The target is a DUF2383 domain-containing protein from Rubinisphaera.

Target sequence: MKEKQLEIYLSDHAAMMTAERELIDRVRRENESIEDFVPLAQFLERLEAEVESEHEIVEQLLTHAASHTDPLKEMGAWFAEKLGRLKFNGQLSGYSELSRVVELEGLIALAGMRVCFWRALPEQLVLNSTKINDNLRELASRAEDQVEQLRKFHHQASGQAFSC

Starting minibinder sequence: MVEHLRSMAGIAAFYYGLRKRVLEYDIAAVAARGDSPESREKLRELREQLRALISNYREIQAEFREAIEQAEREEAAARS

Computed backbone of the complex, before any changes:
Amino acid sequence: MKEKQLEIYLSDHAAMMTAERELIDRVRRENESIEDFVPLAQFLERLEAEVESEHEIVEQLLTHAASHTDPLKEMGAWFAEKLGRLKFNGQLSGYSELSRVVELEGLIALAGMRVCFWRALPEQLVLNSTKINDNLRELASRAEDQVEQLRKFHHQASGQAFSC
Amino acid sequence: MVEHLRSMAGIAAFYYGLRKRVLEYDIAAVAARGDSPESREKLRELREQLRALISNYREIQAEFREAIEQAEREEAAARS
């Protein structure tokens, strides 16, 4: 197994999951008080927990794949701090219908990358690090379901934004 | 190290681009509602947020640039 390439791949996707969690949190907050999109906010609450759990799995895999995990953990925290400076605790009023459509497209893209990620990892890596058998197949299938749900909400959001 | 930092910079650019577009769309939507005291105050707030986002990202870009340059120097020194 090419350990350096696996380390890079795991680290890249951990960073993408950091950005995904930030975007999920923002979109959930933007929609939780909007009657037609309360179901989206409820879904995003569950999605946030699921991606947090997947991020923890990736951190565990990095511990097994890398002989020098402290610099990678420090870099991850450093990166999370940078993304934190790009978010706002500002007022949610003024949120446009087009913004919802575009944010859902971002979430679809990020979830789609997680499907690819869980399918690309060698099976023995996960089986050696957890007690849950078939975790990679289950994680990939769950991400596919998440993409499908996000596409349904995107259809709802685009119908609202572009209707006459 | 360098490759990790470059990848993180690309992810930050993606996230920034999305946040910036969202603010620009929100500004356009509020502006389309017409001129009122409420609309003017909302526009001022959104435009301030947009300026802050742009400024914060410029600082973040500089920090990535500095971190990458330091990592490159450290890798070069390790080869000497």
């Amino acid at each position: 197994m090419k350990e350096k390439q696996l380390e890079i791949y795991l680290s890249d996707h951990a960073a993408m999951m950091t950005a995904e969690r930030e975007l999920i949190d923002r979109v959930r907050r933007e929609n939780e008080s909007i009657e037609d999109f309360v179901p989206l906010a409820q879904f995003l609450e569950r999605l946030e927990a699921e991606v947090e759990s997947e991020h923890e799995i990736v951190e565990q895999l990095l511990t097994h794949a890398a002989s020098h995990t402290d610099p990678l953990k420090e870099m991850g925290a450093w990166f999370a701090e940078k993304l934190g400076r790009l978010k706002f605790n500002g007022q949610l009023s003024g949120y446009s219908e087009l913004s919802r459509v575009v944010e859902l497209e971002g979430l679809i893209a990020l979830a789609g990358m997680r499907v690819c990620f869980w399918r690309a990892l060698p099976e023995q890596l996960v089986l050696n690090s957890t007690k849950i058998n078939d975790n990679l197949r289950e994680l990939a299938s769950r991400a596919e379901d998440q993409v499908e749900q996000l596409r349904k909400f995107h259809h709802q959001a685009s119908g609202q934004a572009f209707s006459c | 190290m360098v490759e990790h930092l470059r990848s993180m910079a690309g992810i930050a650019a993606f996230y920034y681009g999305l946040r910036k577009r969202v603010l620009e769309y929100d500004i356009a939507a509020v502006a389309a509602r017409g001129d009122s005291p409420e609309s003017r105050e909302k526009l001022r707030e959104l435009r301030e947020q947009l300026r802050a986002l742009i400024s914060n990202y410029r600082e973040i870009q500089a920090e990535f640039r500095e971190a990458i340059e330091q990592a490159e120097r450290e890798e070069a020194a390790a080869r000497s």

All structures and effects on binding described here were computed from a model's assessment of the predicted interface, not measured.

The first step made four substitutions in the binder: Y16R, Y25F, E63D and F64D. Y16 had grazed target L86, Y25 had rested on target L98 and V102, E63 had formed salt bridges with target K82 and R85, and F64 had lain against target W78 and F79. The variant badly underperformed the starting design in silico. It could not be placed reliably on the target, so its contacts were unknown. Putting aspartate against two aromatic rings was a plausible cause, though F64D was not tested alone.

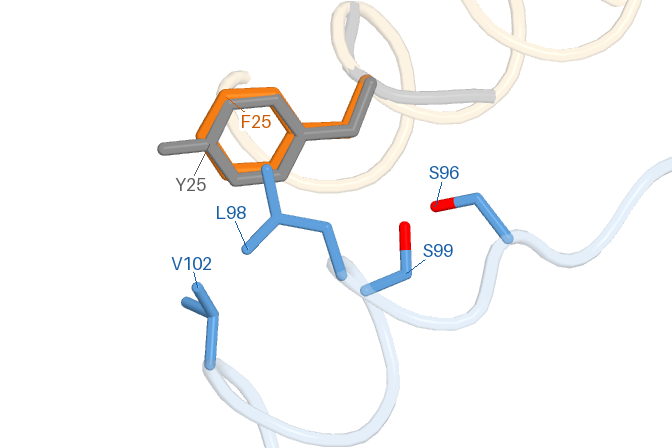
Binder Y25F beside target L98 and V102, with the old side chain gray, the new one orange and target residues blue. Each close-up shows one of several predicted models, with close polar atoms joined by dashes; the discussion ignores those that don't recur across predictions.

The next step paired M1L with Y57L. Binder M1 had touched target M75, and Y57 had touched target L86. The modelled interface deteriorated sharply. L1 kept its partner, but L57 made no stable contact, and binder I60 lost target R85. Leucine may have been too short to stand in for the tyrosine.

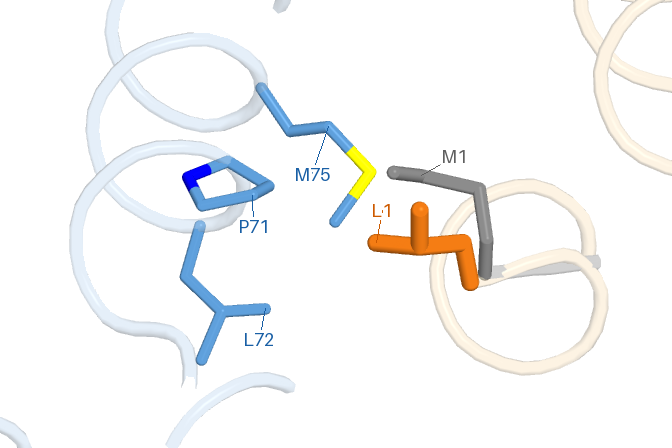
Binder M1L near target P71, L72 and M75.

A12W and V22Y followed, both in the binder's first helix. A12 had sat just within reach of target F79, L83 and L86, while V22 had met target S99 and E103. This design underperformed by a wide computed margin. No dependable binding arrangement emerged, suggesting that one or both rings were too bulky for these positions.

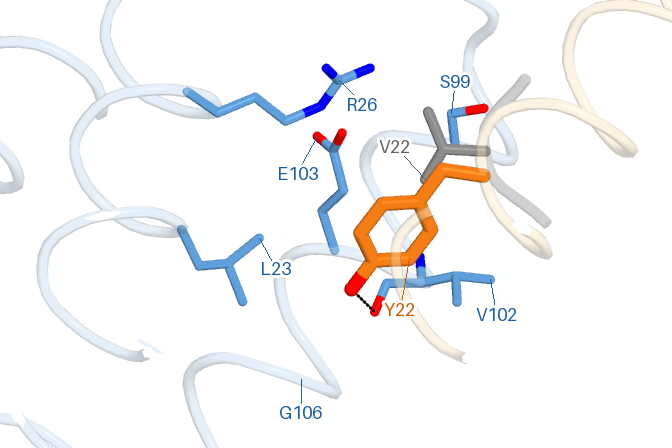
Binder V22Y among target R26, S99, V102 and E103.

Again from the starting design came R19W and V22Q. Binder R19 had formed a salt bridge with target E103 while lying near the like-charged target R26, and V22 had made a backbone hydrogen bond to target S99. The modelled interface deteriorated. W19 spread over target L23, R26, L86 and F88, and Q22 hydrogen-bonded to target E103. These gains apparently did not repay the loss of the salt bridge and the S99 bond.

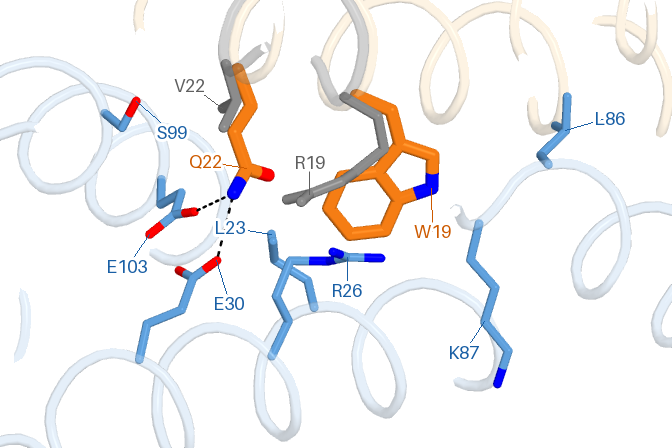
Binder R19W and V22Q with target R26, L86, S99 and E103.

The fifth step combined I11L and R21F. Binder I11 had nestled against target A15, M16 and F79, whereas R21 had only skimmed target V102. In silico, the pair heavily underperformed the running best. F21 settled on V102, but L11 lost A15, and binder Y15 shifted away from target E22 and L23. Leucine's different branching may have disturbed how the helix sat.

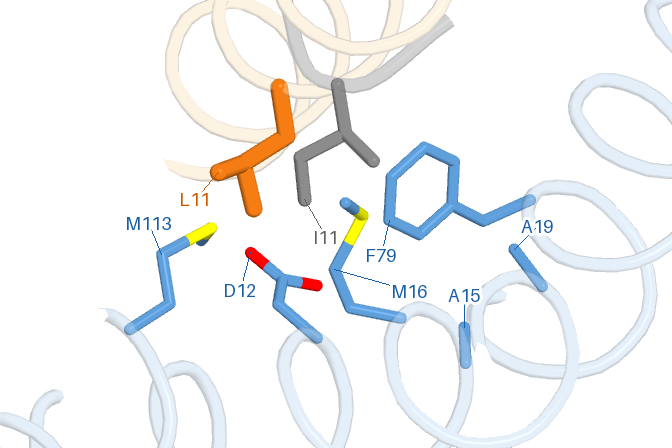
Binder I11L facing target A15, M16 and F79.

Next came A29D and N56T. Binder A29 had lightly touched target S96, and N56 had hydrogen-bonded to the backbone of target R85. The modelled interface improved, and both substitutions were carried forward. D29 now rested against S96, and T56 against R85. A longer polar side chain may have suited the target's loop serine, while threonine offered a methyl group for packing, but their contributions could not be separated.

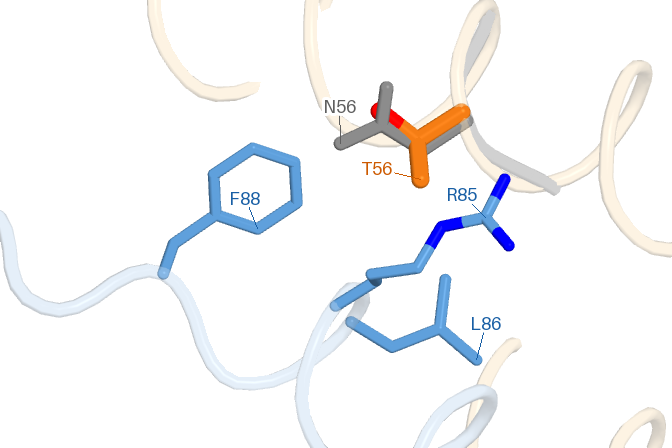
Binder N56T beside target R85, L86 and F88.

The new running best then received E3I and D26Q. Binder E3 had brushed target K4 and I8, while D26 had lain along target G94 and Y95 and hydrogen-bonded to S96 and S99. The variant outperformed its parent in silico and became the running best. I3 packed against target I8, Q26 bonded to the backbone of target S93 and G94, and binder R19, V22 and L23 gained target F88. Added hydrophobic contact may have explained the gain as much as the rearranged hydrogen bonds did.

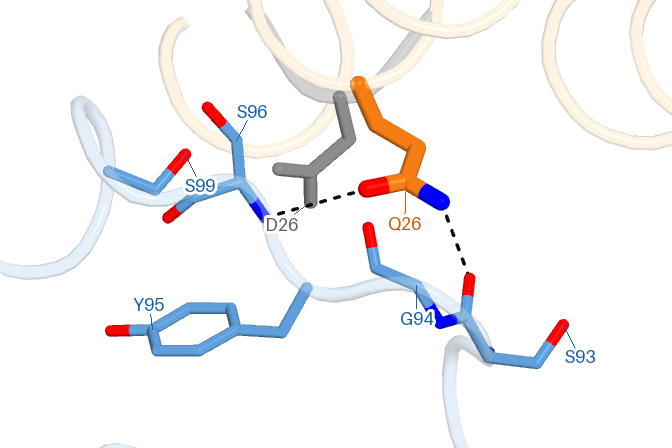
Binder D26Q along target S93, G94, Y95, S96 and S99.

The eighth step introduced S7Y and E63D. Binder S7 had hydrogen-bonded to target D12, and E63 had paired with target K82 and R85. A large deterioration of the modelled interface followed. D63 retained both salt bridges, whereas Y7 lay against target D12 and M16 without the hydrogen bond. Losing that bond was a possible cause, although the shorter acid could also have contributed.

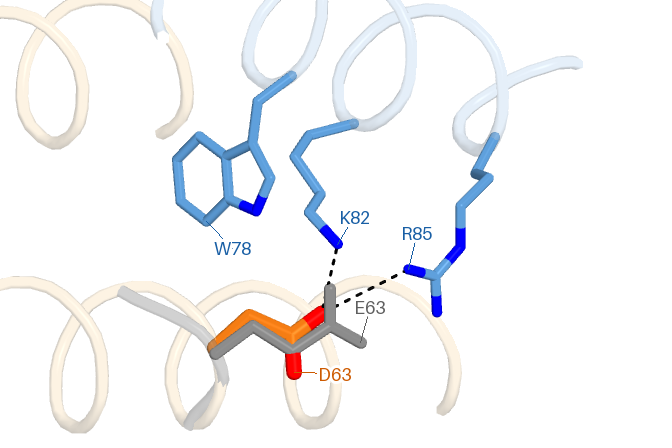
Binder E63D near target W78, K82 and R85.

I11K and A12D altered neighbouring binder positions. I11 had contacted target A15, M16 and F79, and A12 had bordered target F79, L83 and L86. The result fell far below the running best in silico. K11 gained a salt bridge with target D12 but lost A15, and the binder's new aspartate made only marginal contacts. Charges are costly to strip of water, which probably made them poor matches for this largely hydrophobic patch.

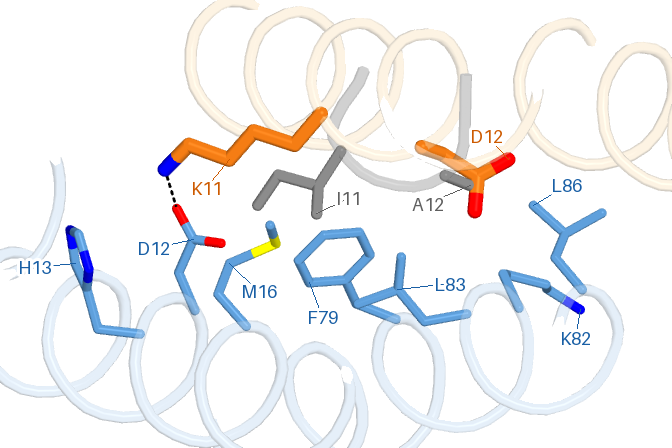
Binder I11K and A12D with target D12, M16, F79, L83 and L86.

The tenth step tried R21M with I60W. Binder R21 had made glancing contact with target S99 and V102, and I60 had fitted against target K82, R85 and L86. The modelled interface deteriorated greatly. M21 reached V102 and W60 added target F79 and L83, but W60 lost R85, and binder L5, Y16 and L18 each lost a contact. The large ring may have pushed other parts of the binder out of position.

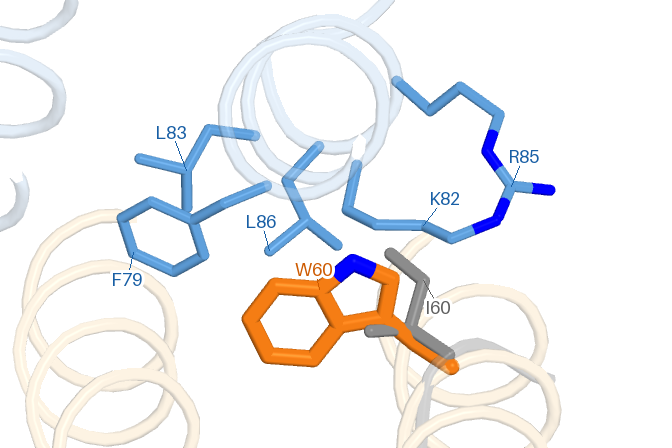
Binder I60W among target F79, K82, L83, R85 and L86.

Another step brought together R19L, V22T, K42V and the reversion Q26D. Binder R19 had bridged to target E30 and E103 while lying beside target R26, and V22 had touched target F88, S99 and E103. Q26 had bonded to the backbone of target S93 and G94, and K42 to S93. This combination outperformed the running best in silico, and all four substitutions were kept. L19 packed against target R26 and L86, T22 made a backbone hydrogen bond to target S99, D26 recovered its bonds to target S96 and S99, and V42 rested on target S93. Relief of the repulsion between arginines and restoration of the serine bonds were both plausible contributors.

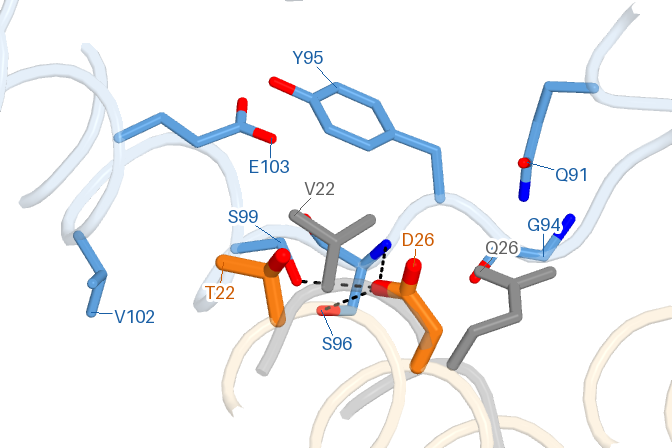
Binder Q26D and V22T beside target G94, S96, S99 and E103.

On that background, I11L was tried with L18W. Binder I11 had still met target A15, M16 and F79, and L18 had touched target L23 and V102. The modelled interface deteriorated. L11 kept the same partners, while W18 gave up target L23 and reached target E105 and G106. That shift may have been costly, although leucine at position 11 had now appeared in two underperforming designs.

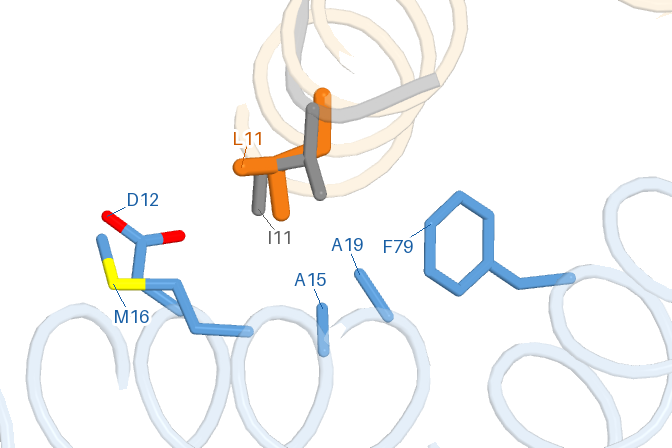
Binder I11L with target A15, M16, A19 and F79.

The thirteenth step comprised R21L, Q49N, A52E and E59D. Binder R21 and Q49 had grazed target V102 and F88 respectively, A52 had lacked a consistent partner, and E59 had formed a salt bridge with target R85. The variant performed about level with the running best in silico and was not adopted. N49 packed against F88 and D59 lost the bridge, while L21 and E52 remained peripheral. Either these positions mattered little or their effects cancelled.

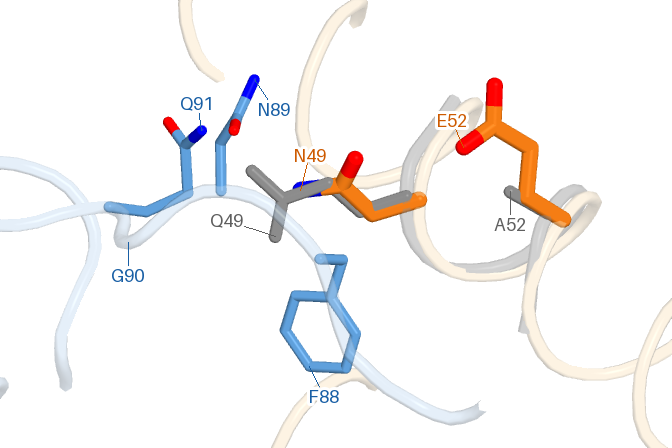
Binder Q49N and A52E near target F88, N89, G90 and Q91.

S7H and D26L came next. Binder S7 had hydrogen-bonded to target D12, and D26 to target S96 and S99. In silico, the design underperformed the running best. H7 preserved the bond to D12, but L26 merely lay against target S93, Y95 and S96, and binder D29 lost S96. The likelier cost was leucine's lack of a polar group for the target's serines.

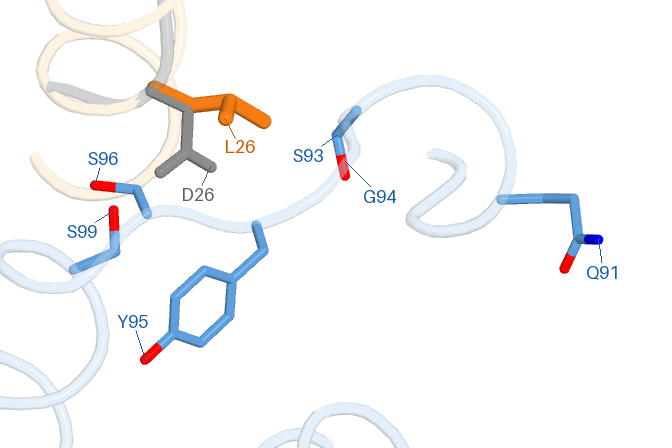
Binder D26L against target S93, Y95, S96 and S99.

Near the binder's amino terminus, the following step made I3L and H4N. I3 had touched target I8, while H4 had hydrogen-bonded to target E7 and S11 and contacted I8, L72 and M75. The modelled interface neither improved nor deteriorated appreciably, so the running best stood. L3 kept I8, N4 retained only M75, and binder M8 gained target A15. The contacts did not explain why losing so much at position 4 cost so little.

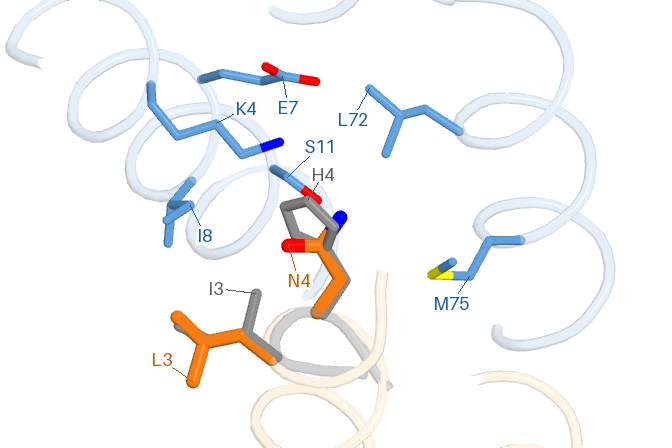
Binder H4N and I3L with target E7, I8, S11, L72 and M75.

The sixteenth step joined D26N to I60V. Binder D26 had bonded to target S96 and S99, and I60 had contacted target K82, R85 and L86. Performance in silico was essentially unchanged, and neither substitution was kept. N26 hydrogen-bonded to target S99 and the backbone of G94 and S96, suggesting that polarity mattered more than charge. V60 held only K82, perhaps offset by new contacts from binder Y15, Y57 and F64.

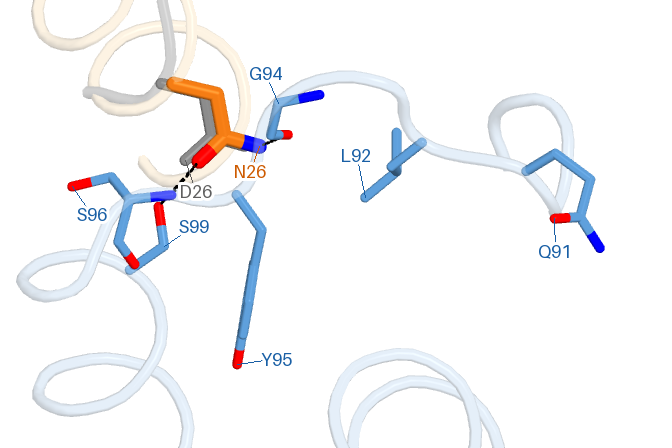
Binder D26N beside target G94, Y95, S96 and S99.

The overall best design came from the eleventh step and carried E3I, R19L, V22T, A29D, K42V and N56T. It far outperformed the starting design in silico, and its interface was predicted with confidence.

Final sequence: MVIHLRSMAGIAAFYYGLLKRTLEYDIADVAARGDSPESREVLRELREQLRALISTYREIQAEFREAIEQAEREEAAARS

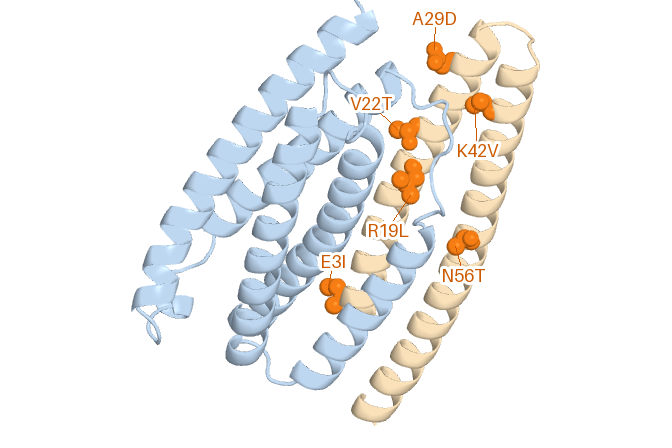
The final complex, with the target pale blue, the binder pale orange and side chains that differ from the start as orange spheres.

Against this target, the predictions favored a binder with a closely fitted hydrophobic face. On the first helix, M8 and I11 covered target M75, F79 and M16, while Y15, L18 and Y25 covered target L23, L86, L98 and V102. On the second, L53 and I60 met target L86, and F64 met target W78 and F79. Aliphatic residues at binder positions 3, 19 and 42, threonines at 22 and 56, and aspartate at 29 accompanied predicted gains, though none was tested alone.

Around that face, the predictions favored polar partners: a hydrogen-bonding residue at binder position 7 for target D12, aspartate or an amide at 26 for the target loop around G94 and S96, and glutamate at 63 for target K82 and R85. Binder positions 4, 49, 52 and 59 appeared more forgiving. Judging from combined substitutions, the changes to avoid were charges at 11, 12 or 64, leucine at 11, 26 or 57, and large aromatic rings at 7, 12, 18, 19, 21, 22 or 60, even where they added modelled contacts.